# Side-chain swaps in a minibinder against a bacterial DUF3892 domain-containing protein

Target sequence: MANERRVDCVITSGQTEAHQRILAIGGEYQGSRWQDTQQEAIANIETGRKSYYVKEPGGPRVEVVVGSRNGKKYLKTENDGEQPNNLLSLRECR

Starting binder sequence: SSSSSSEDEDDRMYRMAIAMYMRMKAARENGAIGEAARRIRRALREAGMLRYIRAFERIVAIFEDQ

This is the structural model for those sequences.
Amino acid sequence: MANERRVDCVITSGQTEAHQRILAIGGEYQGSRWQDTQQEAIANIETGRKSYYVKEPGGPRVEVVVGSRNGKKYLKTENDGEQPNNLLSLRECR
Amino acid sequence: SSSSSSEDEDDRMYRMAIAMYMRMKAARENGAIGEAARRIRRALREAGMLRYIRAFERIVAIFEDQ
């Protein structure tokens, strides 16, 4: 409810390792645009301060989760493999 | 400059990209995108970090296309 955020955009690093592809995610909440870095979003999820989801038109709602690879935490979605493909498919944040 | 640990270099590049993103985000709020971009480009060139300039230019393009 008040702590849920729909993610509608991404800022990518251009790197290829799953834990290093996303710099930030963004969206709209109550009429205002927000952007959180990957580190901020991970901290928010792990402390319960916020939760994030992706909902493309015609697609399912998918929760953003904290993944781990070789001890490195990163953002992905529940139905992703190792690569955060659902997030990477979003438009660039403005 | 050793090739013994490519993961450490990738980590450093990623942390640099995050720092650049945060500096550009703050610069946008202050209307100083151009100045921030020039300052960071100069610092990267002076430090010999030409690989990082390419990653930084991707970030700058996002903010300058506003």

Every structure and binding outcome here is a computed prediction, not a measurement.

## The binder's first helix, from target Q20 to target R94

The first candidate swaps D to Q at position 11, in the binder's first helix. Binding-wise, this variant is predicted to be severely impaired relative to the start. Binder D11 hydrogen-bonds to target Q20 and forms a salt bridge with target K72. Glutamine is longer and neutral, so losing the charge pair is a plausible cause, but the variant cannot be placed reliably on the target. The start remains the best design so far.

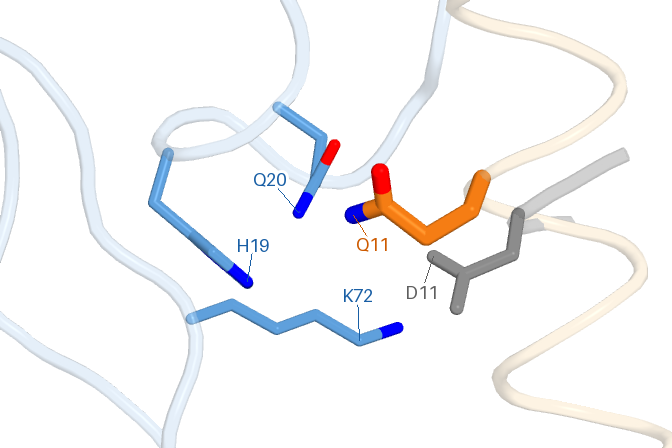
D to Q at binder position 11, with the old side chain in gray, the new one in orange, and target H19, Q20 and K72 in blue. These views use one predicted model apiece and draw its polar contacts as dashes; a bond that most other predictions lack is treated as absent in the text.

Farther along that helix comes R to L at position 28. Per the model, this swap probably lowers affinity for the target. Binder R28 donates a hydrogen bond to the backbone of target R94, which a leucine side chain cannot do. That may explain the loss, though the new binding geometry is uncertain. The binder keeps R28.

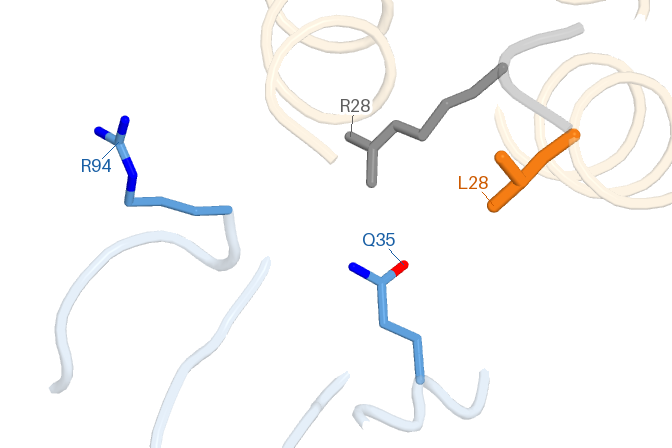
R to L at binder position 28, with target Q35 and R94.

The next candidate combines D to H at position 10 with I to A at position 18, both in the first helix. Its predicted affinity probably sinks below that of the best design so far. Binder position 10 still hydrogen-bonds to target Q20 through its own backbone. Binder I18 rests against target L23, whereas the small alanine hardly reaches it, and binder R58 also loses contact with target G14. Thinner hydrophobic packing is a reasonable suspect, but neither swap is tested alone. Both are dropped.

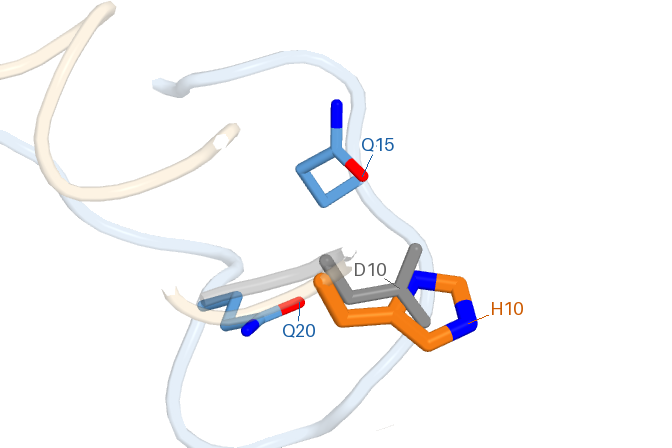
D to H at binder position 10, with target Q15 and Q20.

## The target surface around I11, A24 and T37

E to L at position 7 is paired with Y to L at position 21, again in the first helix. What the pair does to modelled binding is weaken it. Binder E7 only grazes target N70, while binder Y21 lies across target I11, A24 and T37 and hydrogen-bonds to target Q35. Leucine has neither ring nor hydroxyl, making position 21 the likelier cause, although no dependable structure emerges to check this. Neither swap is kept.

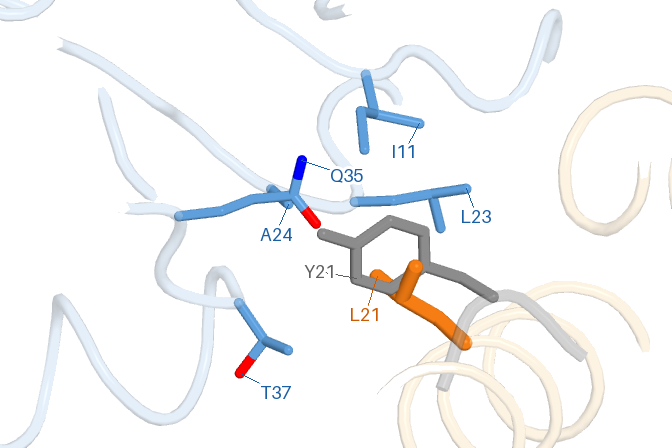
Y to L at binder position 21, with target I11, L23, A24, Q35 and T37.

The following candidate carries only Y to F at position 21. In binding terms, it is predicted to be impaired. Phenylalanine retains the ring and removes just the hydroxyl that bonds to target Q35. Its placement is unresolved, but the result suggests that this site rewards the polar tip of tyrosine, which stays.

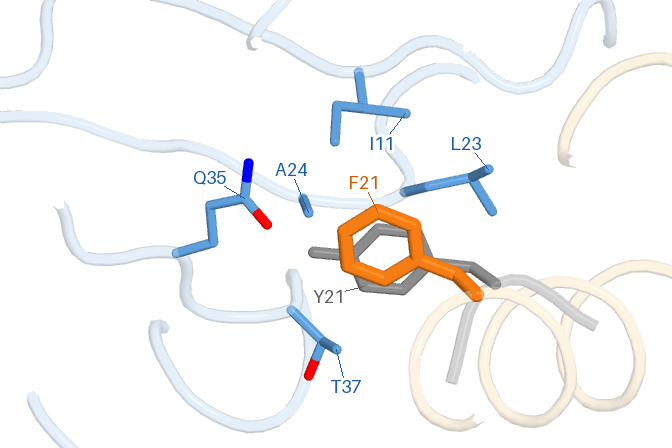
Y to F at binder position 21, with target I11, L23, A24, Q35 and T37.

Next is Y to R at position 21. According to the model, this probably reduces affinity, and no trustworthy bound arrangement is found. Arginine can donate hydrogen bonds, but its flexible, charged side chain is presumably a poor substitute for a ring over nonpolar target I11 and A24. The swap is set aside.

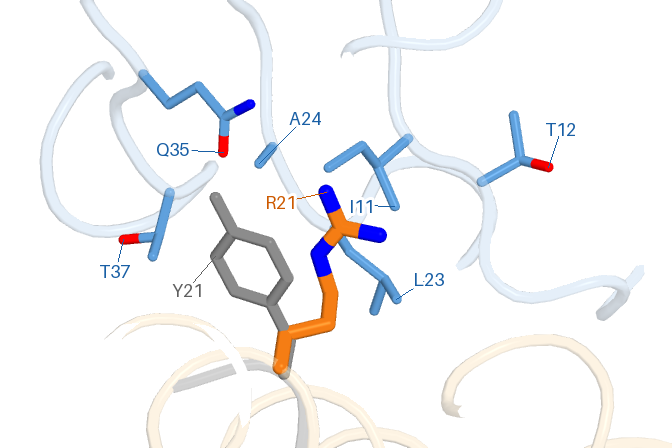
Y to R at binder position 21, overlaid on the earlier design's pose, with target I11, T12, L23, A24, Q35 and T37.

## The polar flanks near target K72 and R94

One candidate joins E to N at position 7 with D to N at position 11. Its computed affinity probably falls far below that of the best design so far. Both swaps remove a negative charge, one from a glancing contact with target N70 and the other from the salt bridge with target K72. The variant has no reliable placement. Since asparagine is about the size of aspartate, and glutamine alone at position 11 also fares badly, the charge there may be what matters. Both acids stay.

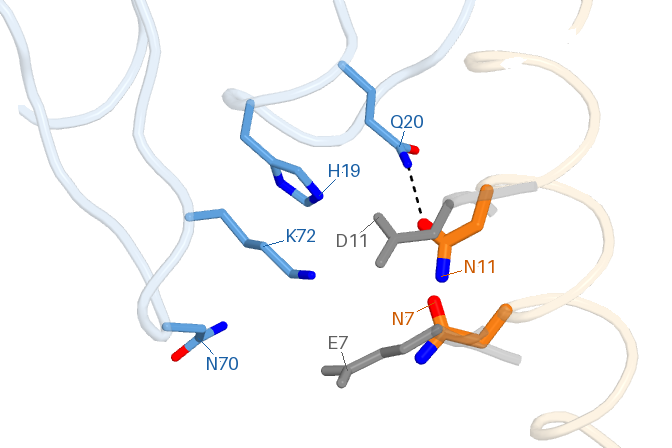
D to N at binder position 11 and E to N at position 7, with target H19, Q20, N70 and K72.

Another candidate makes R to A at position 28. Its expected effect is to weaken binding. The resulting complex is uncertain, but alanine, like leucine, has no side-chain donor for the backbone of target R94. Similar losses with a small and a larger nonpolar residue point to a role for arginine's polar end. The start is still the best design so far.

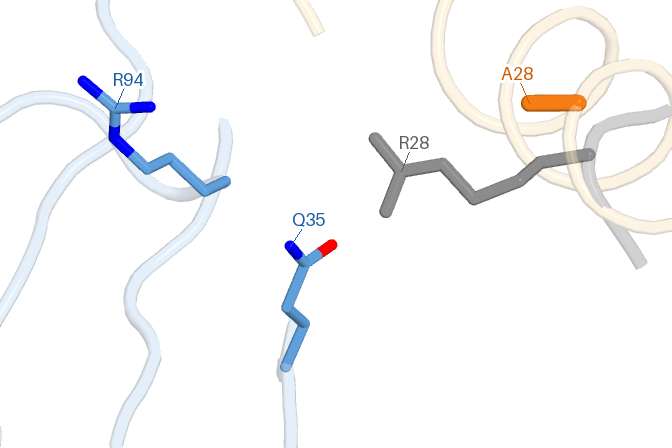
R to A at binder position 28, with target Q35 and R94.

## The target strands bearing T12, L23 and T37

The next swap is I to M at position 18. Binding-wise, the variant is predicted to be improved. Isoleucine contacts target L23, while the longer, unbranched methionine lies against both L23 and target T37, plausibly covering this surface more fully. In the binder's third helix, R58 gives up target G14 and gains packing against target T12 and a hydrogen bond to its backbone. Binder D65 loses its backbone hydrogen bond to target R94. This becomes the best design so far, and M18 is carried forward.

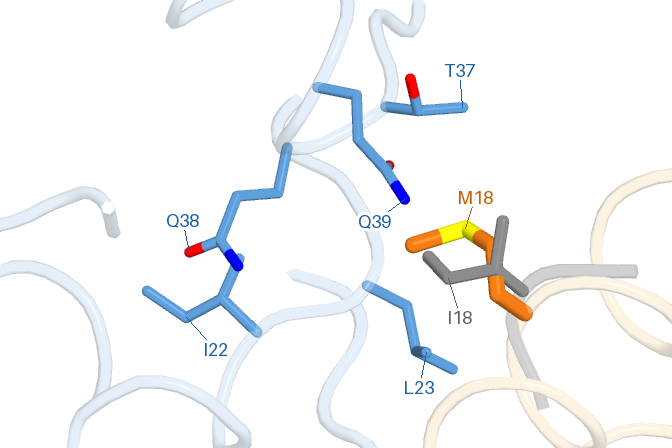
I to M at binder position 18, with target I22, L23, T37, Q38 and Q39.

On that background, M to H at position 13 in the first helix accompanies R to T at position 58 in the third. Per the model, the pair probably lowers affinity. Binder M13 only brushes target Q15, whereas histidine settles against it and hydrogen-bonds to the backbone of target S13. Threonine, however, loses arginine's packing and hydrogen bonds with target T12 and its salt bridge with target E92. Elsewhere, binder I62 gains contact with target I11 and binder Y14 loses target S13. The losses at position 58 may outweigh the gains, but the swaps are not separated, and neither is kept.

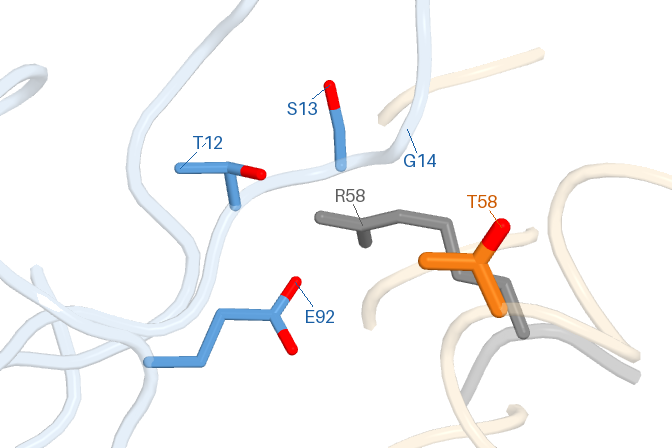
R to T at binder position 58, with target T12, S13, G14 and E92.

With Y to T at position 21, predicted affinity probably drops far below that of the best design so far. Threonine has a hydroxyl but is likely too short to span target I11, A24 and T37 or to reach target Q35. No convincing complex forms in the model, and the binder keeps Y21.

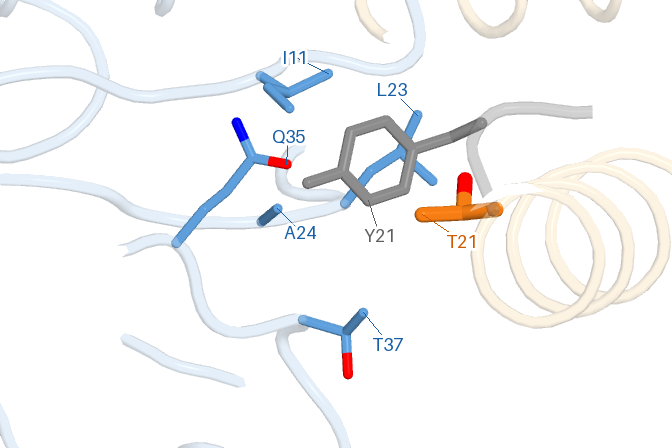
Y to T at binder position 21, with target I11, L23, A24, Q35 and T37.

## The interface rim and the surface beside it

This candidate has E to D at position 7 alone. What it does to predicted binding is leave it about as is. The shorter acid loses the faint contact with target N70, and binder R58 regains target G14. The N70 contact therefore seems to contribute little. The swap is not adopted.

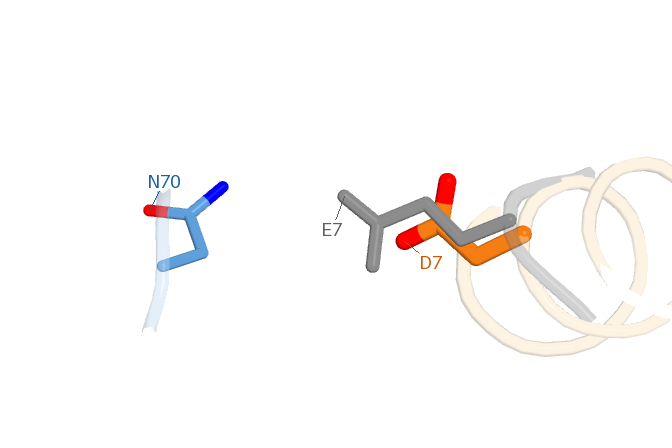
E to D at binder position 7, with target N70.

M to Q at position 18 comes together with I to L at position 62, in the third helix. For binding, the variant is predicted to be greatly impaired. Leucine rests against target E92 just as isoleucine does. Glutamine only skims target L23, T37 and Q39, losing methionine's close fit. A polar amide may suit that surface poorly, though a cost from position 62 cannot be excluded. Both swaps are discarded.

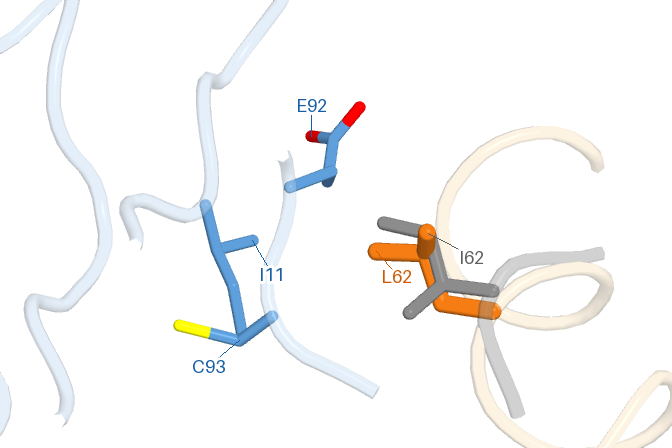
I to L at binder position 62, with target I11, E92 and C93.

The next candidate pairs D to S at position 10 with K to R at position 25, both in the first helix. By the model's estimate, together they probably boost affinity. In the best design so far, binder D10 sits near target E17, another negative charge. Serine removes that likely repulsion and hydrogen-bonds to target Q15 and Q20. At binder position 25, lysine's hydrogen bond to the backbone of target Q35 gives way to a salt bridge between arginine and target E40. Either swap or both could be responsible, and both join the best design so far.

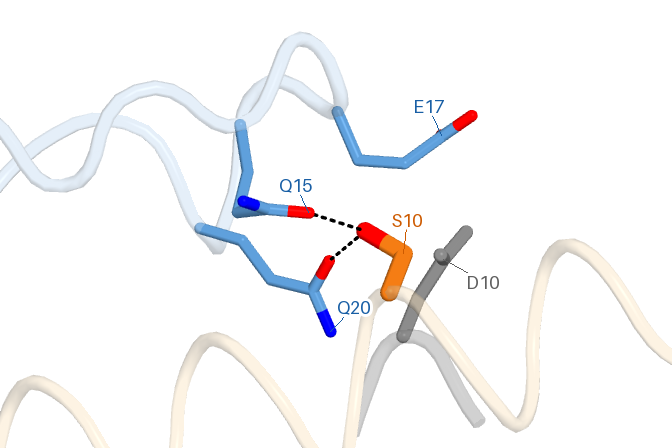
D to S at binder position 10, with target Q15, E17 and Q20.

## Target L23 and its neighbors

With M to K at position 18, modelled affinity probably sinks below that of the best design so far. Lysine gives up methionine's packing against target L23 and T37 and makes only marginal contact with target L23 and Q39, although binder M13 gains contact with target Q15. A charged tip seems ill suited to this partly nonpolar patch. Methionine stays.

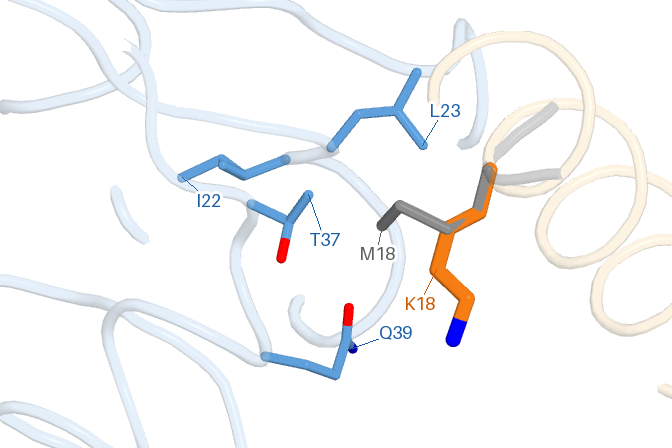
M to K at binder position 18, with target I22, L23, T37 and Q39.

Next comes Y to S at position 21. Its predicted effect is to weaken binding sharply, and the variant cannot be positioned with confidence. Serine, like threonine, fares worse than the larger replacements, suggesting that a hydroxyl is of little use without the bulk to cover target I11, A24 and T37 and the length to reach target Q35. Tyrosine is retained.

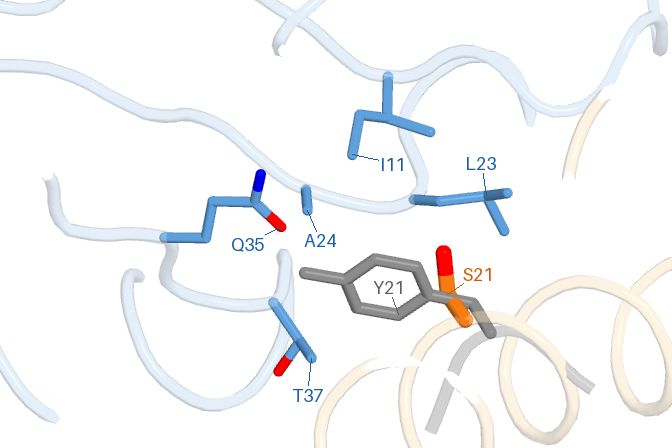
Y to S at binder position 21, overlaid on the earlier design's pose, with target I11, L23, A24, Q35 and T37.

Another candidate makes M to Y at position 18. Binding-wise, it is computed to be impaired. Tyrosine preserves packing against target L23 and T37 and adds both packing and a hydrogen bond with target Q39, so the contacts do not explain the loss. A rigid ring may simply fit less comfortably than methionine, which is kept.

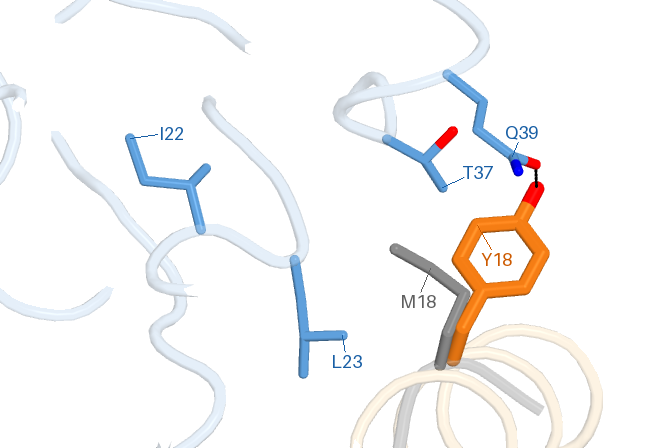
M to Y at binder position 18, with target I22, L23, T37 and Q39.

The adjacent site in the first helix takes A to Q at position 17. Per the model, this probably raises affinity for the target. Alanine touches only target L23. Glutamine keeps that contact, lies against target S13, and hydrogen-bonds to the S13 backbone and to target Q15. Engaging this polar loop apparently outweighs the contacts lost between binder I59 and target L23 and between binder Q66 and target R94. The swap is kept.

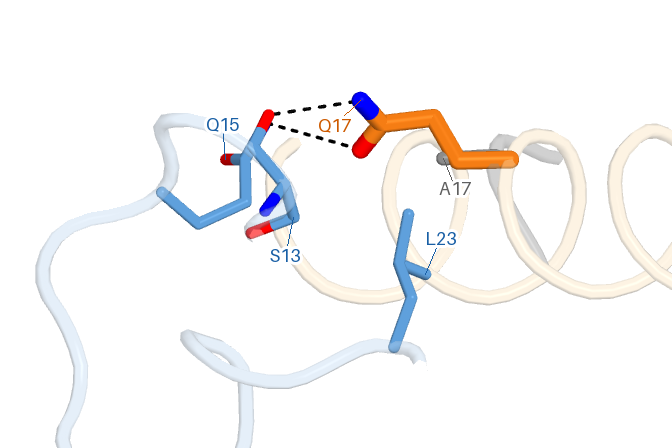
A to Q at binder position 17, with target S13, Q15 and L23.

## The whole interface

The overall best design carries D to S at position 10, A to Q at position 17, I to M at position 18 and K to R at position 25. It is predicted to bind far better than the start, and its interface is modelled with confidence.

Final binder sequence: SSSSSSEDESDRMYRMQMAMYMRMRAARENGAIGEAARRIRRALREAGMLRYIRAFERIVAIFEDQ

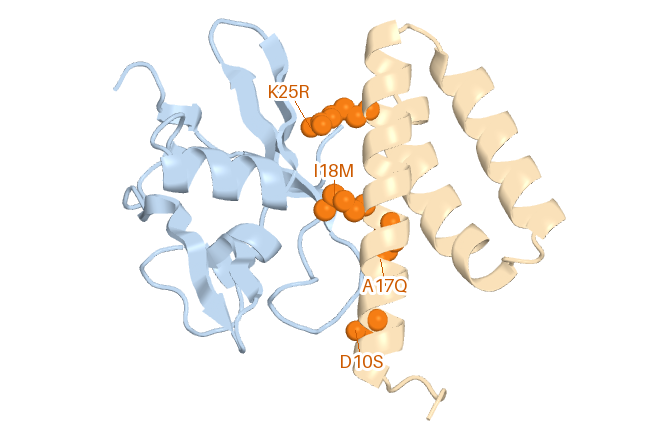
The whole final complex, with the target in pale blue, the binder in pale orange, and side chains that differ from the start as orange spheres.

The predictions favor a binder helix that covers target I11, L23, A24 and T37 with well-fitted, largely nonpolar side chains. Binder position 21 does best with tyrosine, which offers both a ring and a hydroxyl for target Q35. Position 18 does best with flexible methionine, ahead of isoleucine, lysine and tyrosine. Binder Y14 lies against target S13, Q20, I22 and L23 and hydrogen-bonds to target Q38 and the I22 backbone, so it looks central, although it is never swapped.

Around this core, the predictions favor polar side chains on the binder: glutamine at 17 for target S13 and Q15, arginine at 28 for the backbone of target R94, and aspartate at 11 for target Q20. Serine at 10 and arginine at 25 are favored as a pair, near target E17 and E40 respectively, and in the final model binder R25 also reaches the backbone of target Q35. That model no longer shows binder D11's salt bridge or binder R58's contacts, so explanations resting on them remain tentative.

The changes to avoid, on these predictions, are neutralizing binder position 11, replacing the tyrosine at 21 (above all with a small residue), putting a charged or bulky aromatic side chain at 18, and making position 28 nonpolar.